User: My target is a STAS domain-containing protein from an unclassified Chamaesiphon: MAAPLKIIKPAGRIDSVKANELCNQVSALLATGNNQVLLDMTDVCSIDSSGLSALIIALKMLRTAGGNLYLCSIAAPVRDLLNLTRMDRLFEQPQDSQFEHDRQDTKYSGLKSC

My starting binder is this nanobody: QVQLQESGGGLVQAGGSLRLSCAASGSDDVIIAMGWYRQAPGKEREFVAGINILGGTKYADSVKGRFTISRDNAKNTVYLQMNSLKPEDTAVYYCAVSLDLDMLDIPESEEGYDYWGQGTQVTVSS

The predicted pose of the binder on its target:
Amino acid sequence: MAAPLKIIKPAGRIDSVKANELCNQVSALLATGNNQVLLDMTDVCSIDSSGLSALIIALKMLRTAGGNLYLCSIAAPVRDLLNLTRMDRLFEQPQDSQFEHDRQDTKYSGLKSC
Amino acid sequence: QVQLQESGGGLVQAGGSLRLSCAASGSDDVIIAMGWYRQAPGKEREFVAGINILGGTKYADSVKGRFTISRDNAKNTVYLQMNSLKPEDTAVYYCAVSLDLDMLDIPESEEGYDYWGQGTQVTVSS
């Protein structure tokens, strides 16, 4: 049975301000019964330690609710930082058969592009 | 399977210092939390300190201000710097780790830690 997938698309540098916004957005989605979230990183150029912490906290929030956080379209600087810290291993890739999109977005079969 | 190797225990006079180390190996998975517990003879094992992958820490009240936990994520190693040691700190100290994301909260309960070291003796003489 496919679950609805909600998409958050941050932009620019994910610093402490954007980190708080991300966690607030995930909290709001959880409050409305949504626990499957895709973070579209297409427009993200960099991430600092606050941003990294927010990714992990958001992942925990969603998994505690029985859901998951997925990342896609990760640019090299961000991907390299995730690999250096081993945090890339925490994130699963979505499969098309697992999720129903809100029908607003093109389905993706892999994490590298949304 | 995660394998844990503790080191750094020994005999020290009251007021002295020791540094414990625990290296984790045998798994490519991310270690979410690492902690130290201790057990004195005839007592239950108790939480000492914990640290998560993000650098968040928690300490038992009895060691706060004297002990400092740290970790090296690249080496999968946790450290416990123990200063101002007291005879009451005498115990076998155990390293524990968890791969479970829920352990970001660093609960004091042992239930979330699935992998444990063999323990290292710390003896503080008066």

Where do they meet?

Advisor: On a mostly helical face of the target, where hydrophobic I56, L59, M87 and L90 lie among polar S53 and positively charged K60 and R89, with R86 in a loop. Numbering runs sequentially along each chain, without an antibody scheme. All structures and outcomes here are computed predictions rather than measurements, and real binding may differ.

User: The binder's V30, in CDR1, rests against target R89 and L90, and its L101, in CDR3, against target L59 and K60. In what direction, if any, would V30F/L101D move binding?

Advisor: Sharply downward, by prediction. No reliable bound arrangement emerges. Extra bulk at 30 or a charge at 101 could be responsible, but this pair cannot separate them.

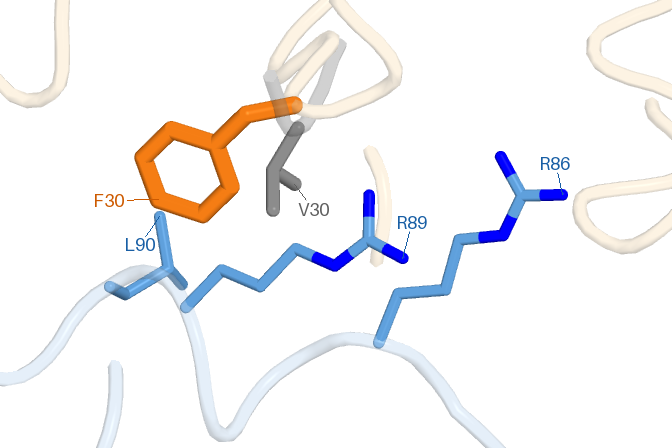
V30F is overlaid on the earlier pose, with the old side chain gray, the new one orange, and target R86, R89 and L90 blue. The close-ups each come from a single predicted structure, whose polar contacts are dashed; the description keeps to bonds found in a majority of the models.

User: Tell me whether L101Y, replacing that same leucine beside target L59 and K60, leaves binding better or worse than the start.

Advisor: Worse, as modelled, and the binder's placement becomes uncertain. A broad, rigid ring may fit this spot less well than leucine's branched chain.

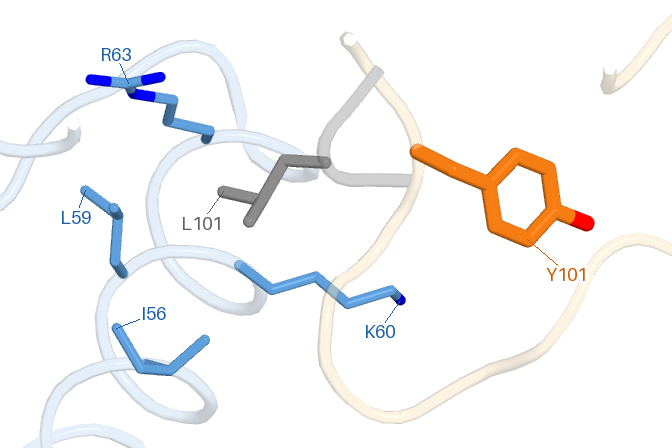
L101Y is overlaid on the earlier pose beside target I56, L59, K60 and R63.

User: What is your verdict on L101A at that contact: a help, a hindrance, or neither?

Advisor: A major predicted hindrance, with no dependable complex. Alanine is probably too short to cover the surface that leucine buries.

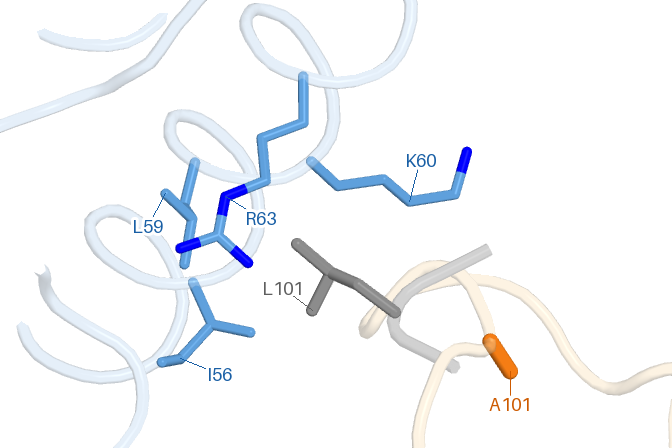
L101A appears on the earlier pose with target I56, L59, K60 and R63.

User: Also in CDR3, L104 lies against target I56 and K60. Which way, if any, would L104M move binding?

Advisor: Downward, in the prediction. The docking is too uncertain to show new contacts. Methionine is hydrophobic too, so leucine's shape and lower flexibility may be what matter.

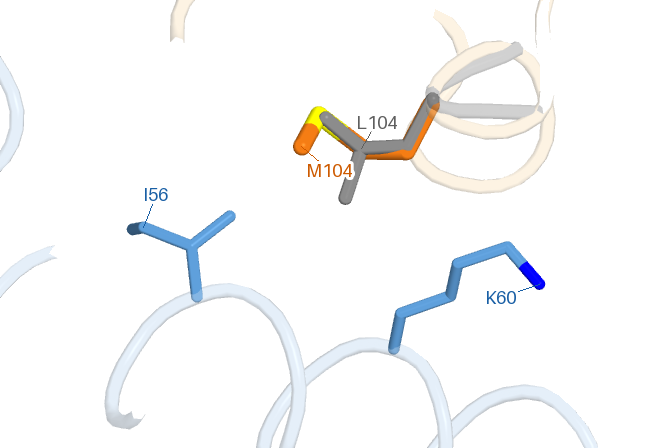
L104M is superimposed on the earlier pose near target I56 and K60.

User: In CDR2, L54 touches target S53 and I56. Does L54I leave binding better or worse than the start?

Advisor: Better, as computed, making this the best design so far. Isoleucine touches the same two residues, so the contacts alone do not explain the gain. Branching closer to the backbone may suit the helix surface.

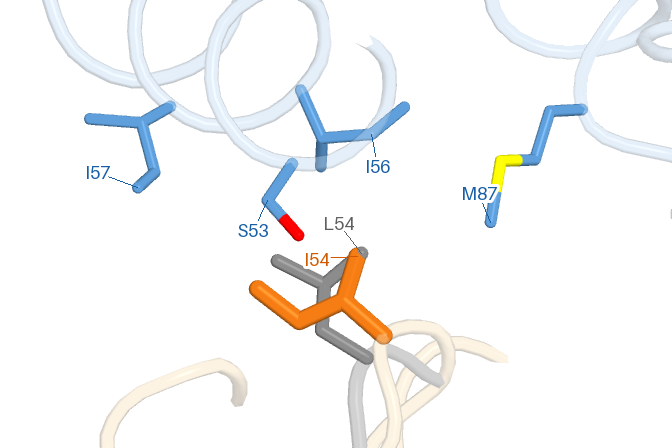
L54I is shown with target S53, I56, I57 and M87.

User: Keeping L54I, is P107D a help, a hindrance, or neither? This CDR3 proline has no lasting contact with the target.

Advisor: A large predicted help, and it carries forward. Aspartate makes no lasting contact either, while binder D28 trades a backbone hydrogen bond to target R89 for packing against it. That hardly explains the gain. Removing proline may let CDR3 settle differently, or negative charge may complement this basic site.

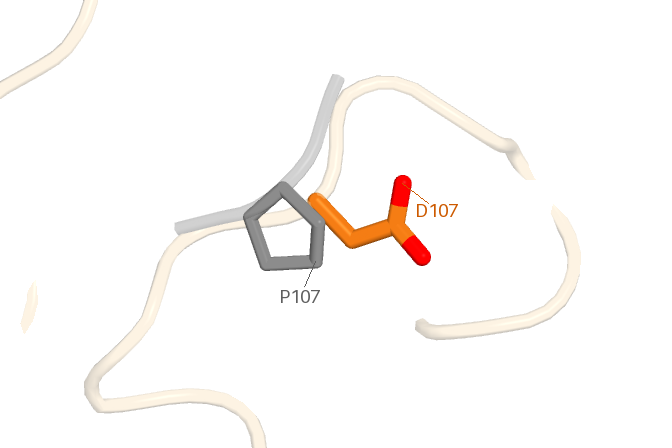
P107D is shown with no target residue near enough to draw.

User: Binder L101 now meets target L59, K60 and R63, while neighbouring D102 grazes target K60 and T64. Where would L101Q/D102W send binding?

Advisor: Far downward, the prediction says, with no trustworthy placement. A polar residue at 101 plausibly weakens the packing, though the bulky tryptophan could contribute too.

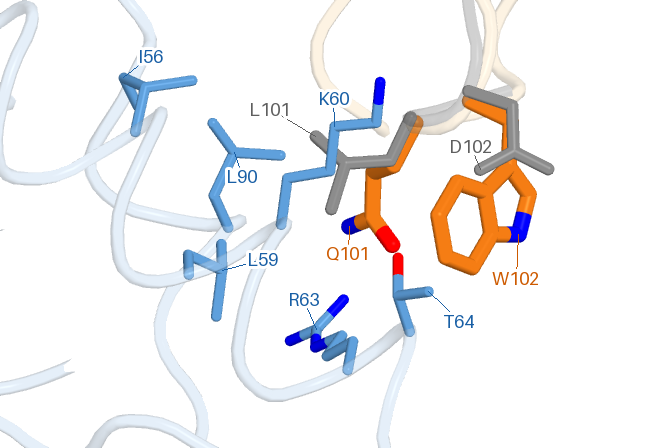
L101Q/D102W is overlaid on the earlier pose near target L59, K60, R63 and T64.

User: In CDR1, D28 lies against target R89 and forms a salt bridge with it. In CDR2, I53 touches target M87. Is D28F/I53F better or worse than the best design so far?

Advisor: Much worse for predicted binding, and the complex is poorly defined. Phenylalanine cannot keep the salt bridge at 28 and may crowd position 53, but their shares are unknown.

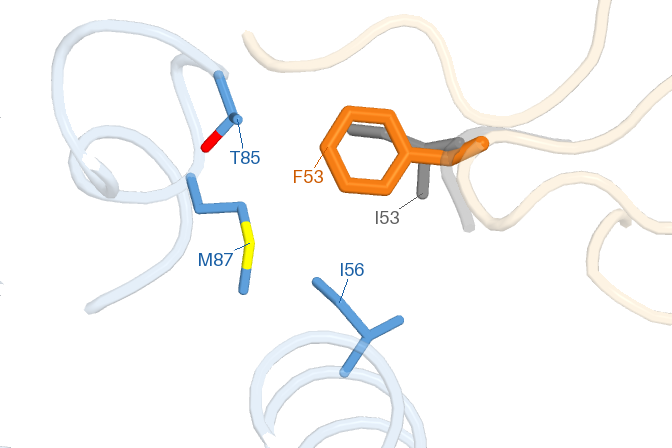
I53F is shown with target I56, T85 and M87.

User: Binder D29, in CDR1, has no consistent target partner. What is your verdict on D29E?

Advisor: Neither help nor hindrance, really: predicted binding is about equal, and the mutation is not kept. Glutamate preserves the charge and likewise finds no partner, which probably explains the indifference.

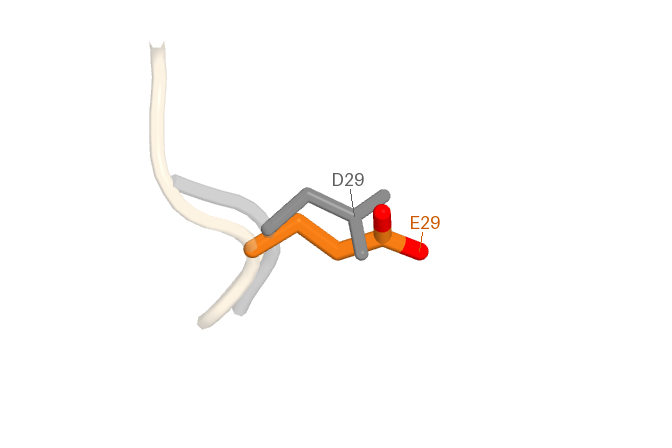
D29E is shown with no target residue close enough to include.

User: In what direction, if any, would D102Y move binding, given that this CDR3 aspartate only brushes target K60 and T64?

Advisor: Downward, as modelled, even though tyrosine hydrogen-bonds to the backbone of target R63 and rests on T64. Those contacts do not account for the decline. Losing a negative charge near basic residues may cost more than they return.

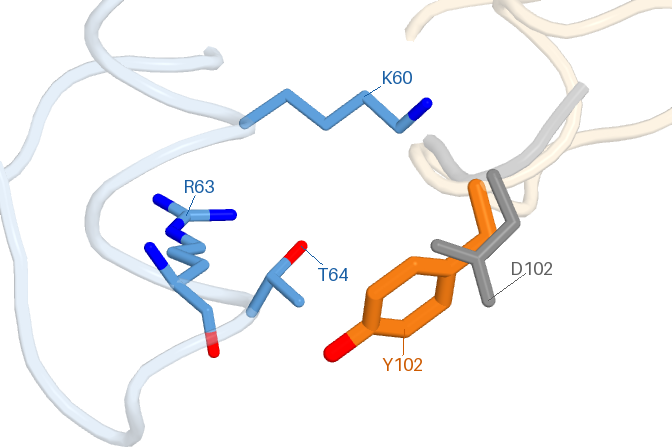
D102Y is shown with target K60, R63 and T64.

User: Tell me whether D28F alone, replacing the salt-bridge partner of target R89, leaves binding better or worse.

Advisor: Worse, by prediction. Phenylalanine makes no stable target contact, suggesting that the charge pair is useful. The drop is smaller than with D28F/I53F, so I53F probably adds harm in that design.

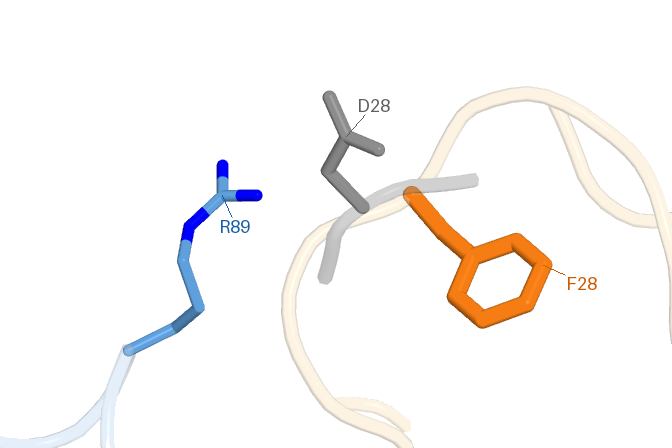
D28F is shown beside target R89.

User: Binder V30 still sits against target R89 and L90. Would V30P help, hinder, or do neither?

Advisor: It is expected to hinder. Proline touches target R86, R89 and L90, but binder D28 loses both its packing and its salt bridge with R89. Proline's constrained backbone may pull CDR1 out of position.

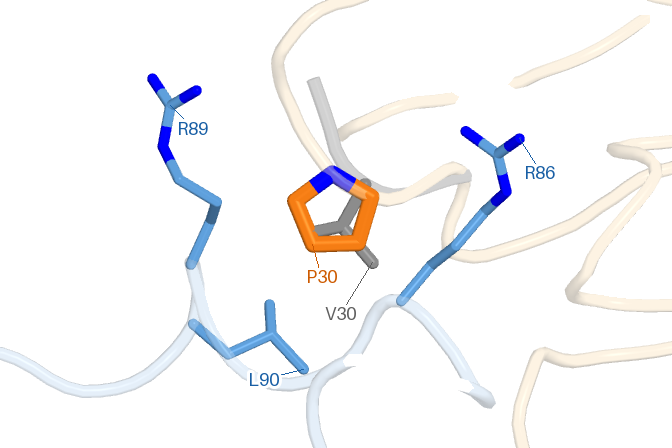
V30P is shown with target R86, R89 and L90.

User: D29E/V30S changes that same valine along with its neighbour, which lacks a target partner. Which way would binding move, if at all?

Advisor: Upward, in the prediction, so both mutations join L54I/P107D in the best design so far. Binder E29 remains unengaged, while S30 hydrogen-bonds to the backbone of target R86 and still touches L90. Since D29E alone changes little, serine likely supplies the gain, its small hydroxyl reaching a backbone group that valine's side chain cannot bond with.

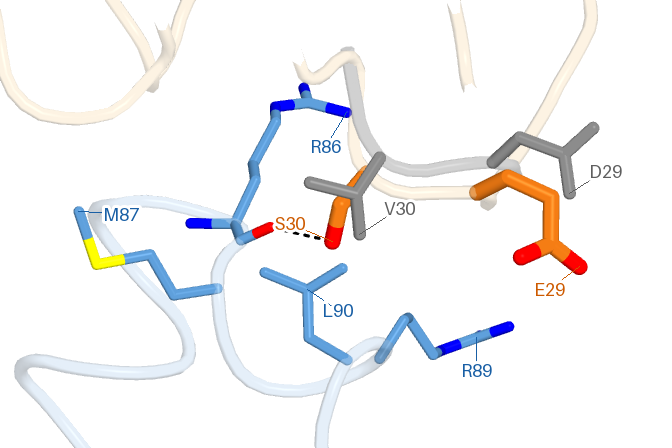
D29E/V30S is shown with target R86, M87, R89 and L90.

User: In CDR3, D102 skims target K60 and D105 forms a salt bridge with it. Does D102S/D105S leave binding better or worse than the best design so far?

Advisor: Far worse, as computed, with no convincing bound arrangement. Removing two negative charges near the lysine probably weakens the attraction, though neither mutation can be singled out.

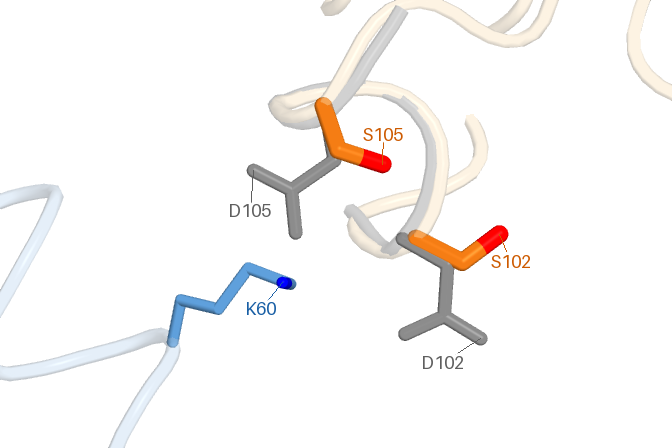
D102S/D105S is overlaid on the earlier pose beside target K60.

User: And your verdict on D105E, at that salt bridge to target K60?

Advisor: Neither help nor hindrance in predicted binding, so D105 stays. The longer glutamate makes only glancing contact with target K60, suggesting that nearby negative charge may matter more than this exact salt bridge.

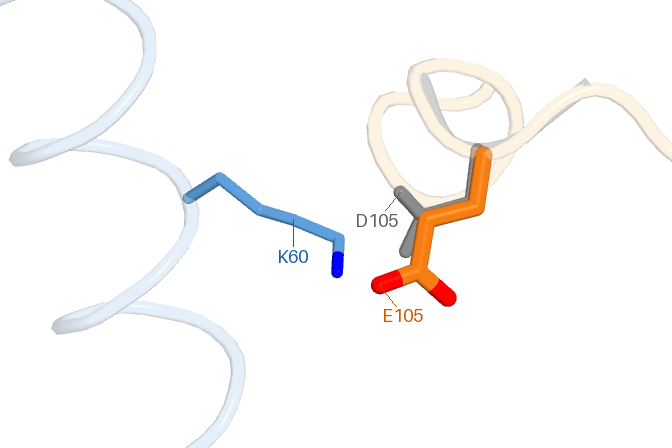
D105E is shown with target K60.

User: Binder L101 still lies against target L59, K60 and R63. In what direction would L101D alone move binding?

Advisor: Steeply downward, as modelled, leaving no reliable docking. Despite their charged tips, lysine and arginine have hydrocarbon stems. With target L59, these probably form a greasy surface that suits leucine far better than a short acid.

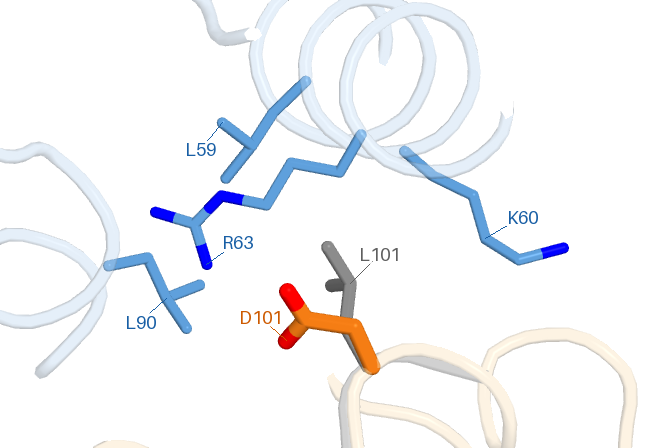
L101D appears on the earlier pose with target L59, K60, R63 and L90.

User: Binder I54 now nestles against target S53, I56 and I57. Tell me whether I54H leaves binding better or worse.

Advisor: Much worse, by prediction. Histidine hydrogen-bonds to target S53 and touches S53 and I56, and binder I53 gains contact with target I56. However, the contact with target I57 disappears. The new bond apparently cannot repay placing a polar ring on a largely hydrophobic patch.

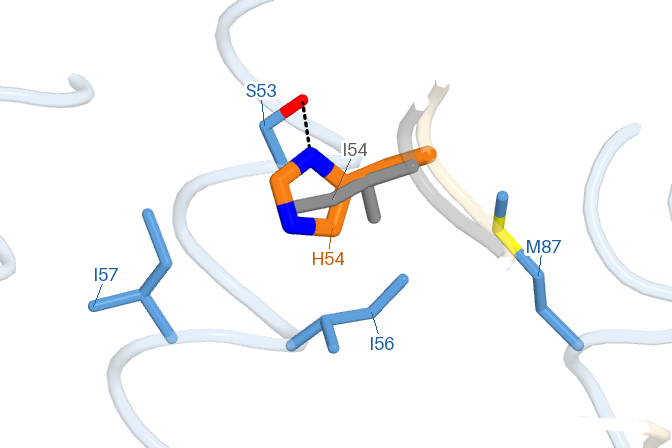
I54H is shown with target S53, I56, I57 and M87.

User: Binder S30 bonds to the backbone of target R86 and touches L90, while binder L101 covers target L59, K60 and R63. Is S30N/L101R a help, a hindrance, or neither?

Advisor: A severe predicted hindrance, with no well-defined complex. Arginine may be repelled by target K60 and R63, and asparagine may not reproduce serine's bond, but the two effects cannot be separated.

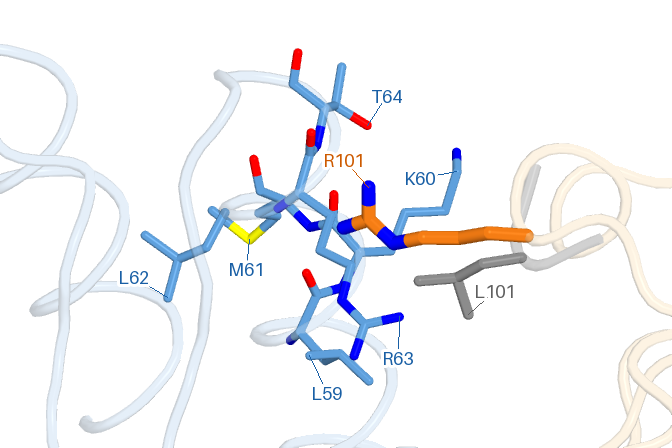
L101R is overlaid on the earlier pose near target L59, K60, R63 and T64.

User: Which design comes out best overall?

Advisor: D29E/V30S/L54I/P107D, which has a confidently modelled interface and is predicted to bind far better than the start. Its sequence is: QVQLQESGGGLVQAGGSLRLSCAASGSDESIIAMGWYRQAPGKEREFVAGINIIGGTKYADSVKGRFTISRDNAKNTVYLQMNSLKPEDTAVYYCAVSLDLDMLDIDESEEGYDYWGQGTQVTVSS

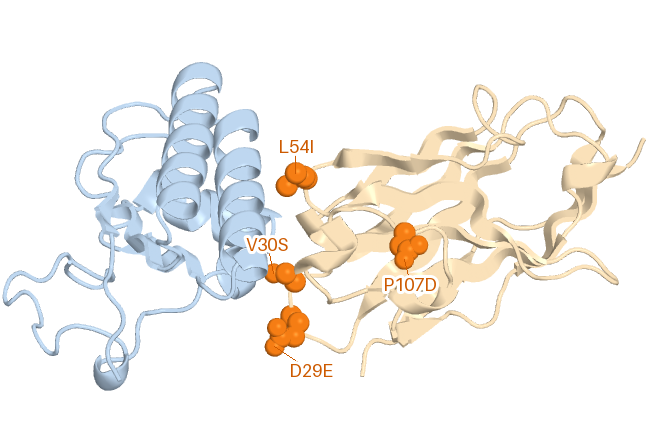
The whole final complex has the target pale blue and the binder pale orange, with side chains that differ from the start as orange spheres.

User: What does this target want from a binder?

Advisor: The predictions favor branched hydrophobic side chains at the core: binder L101 against target L59, K60 and R63, binder L104 against target I56 and K60, binder I54 against target S53, I56 and I57, and binder I53 against target M87.

Around that core, they favor serine at binder 30 to bond with the backbone of target R86, and negative charge: binder D28 for target R89, and binder D102 plus either acid at 105 near target K60. Aspartate at binder 107 is strongly favored over proline despite having no steady contact. Binder I32 also touches target L90, and framework N73, A74 and N76 meet the target around T85 and R86, though no mutation tests these.

The predictions argue against replacing binder L101, putting methionine at 104 or proline at 30, placing aromatic rings at 53 or 54, and stripping away the acids that face this basic site.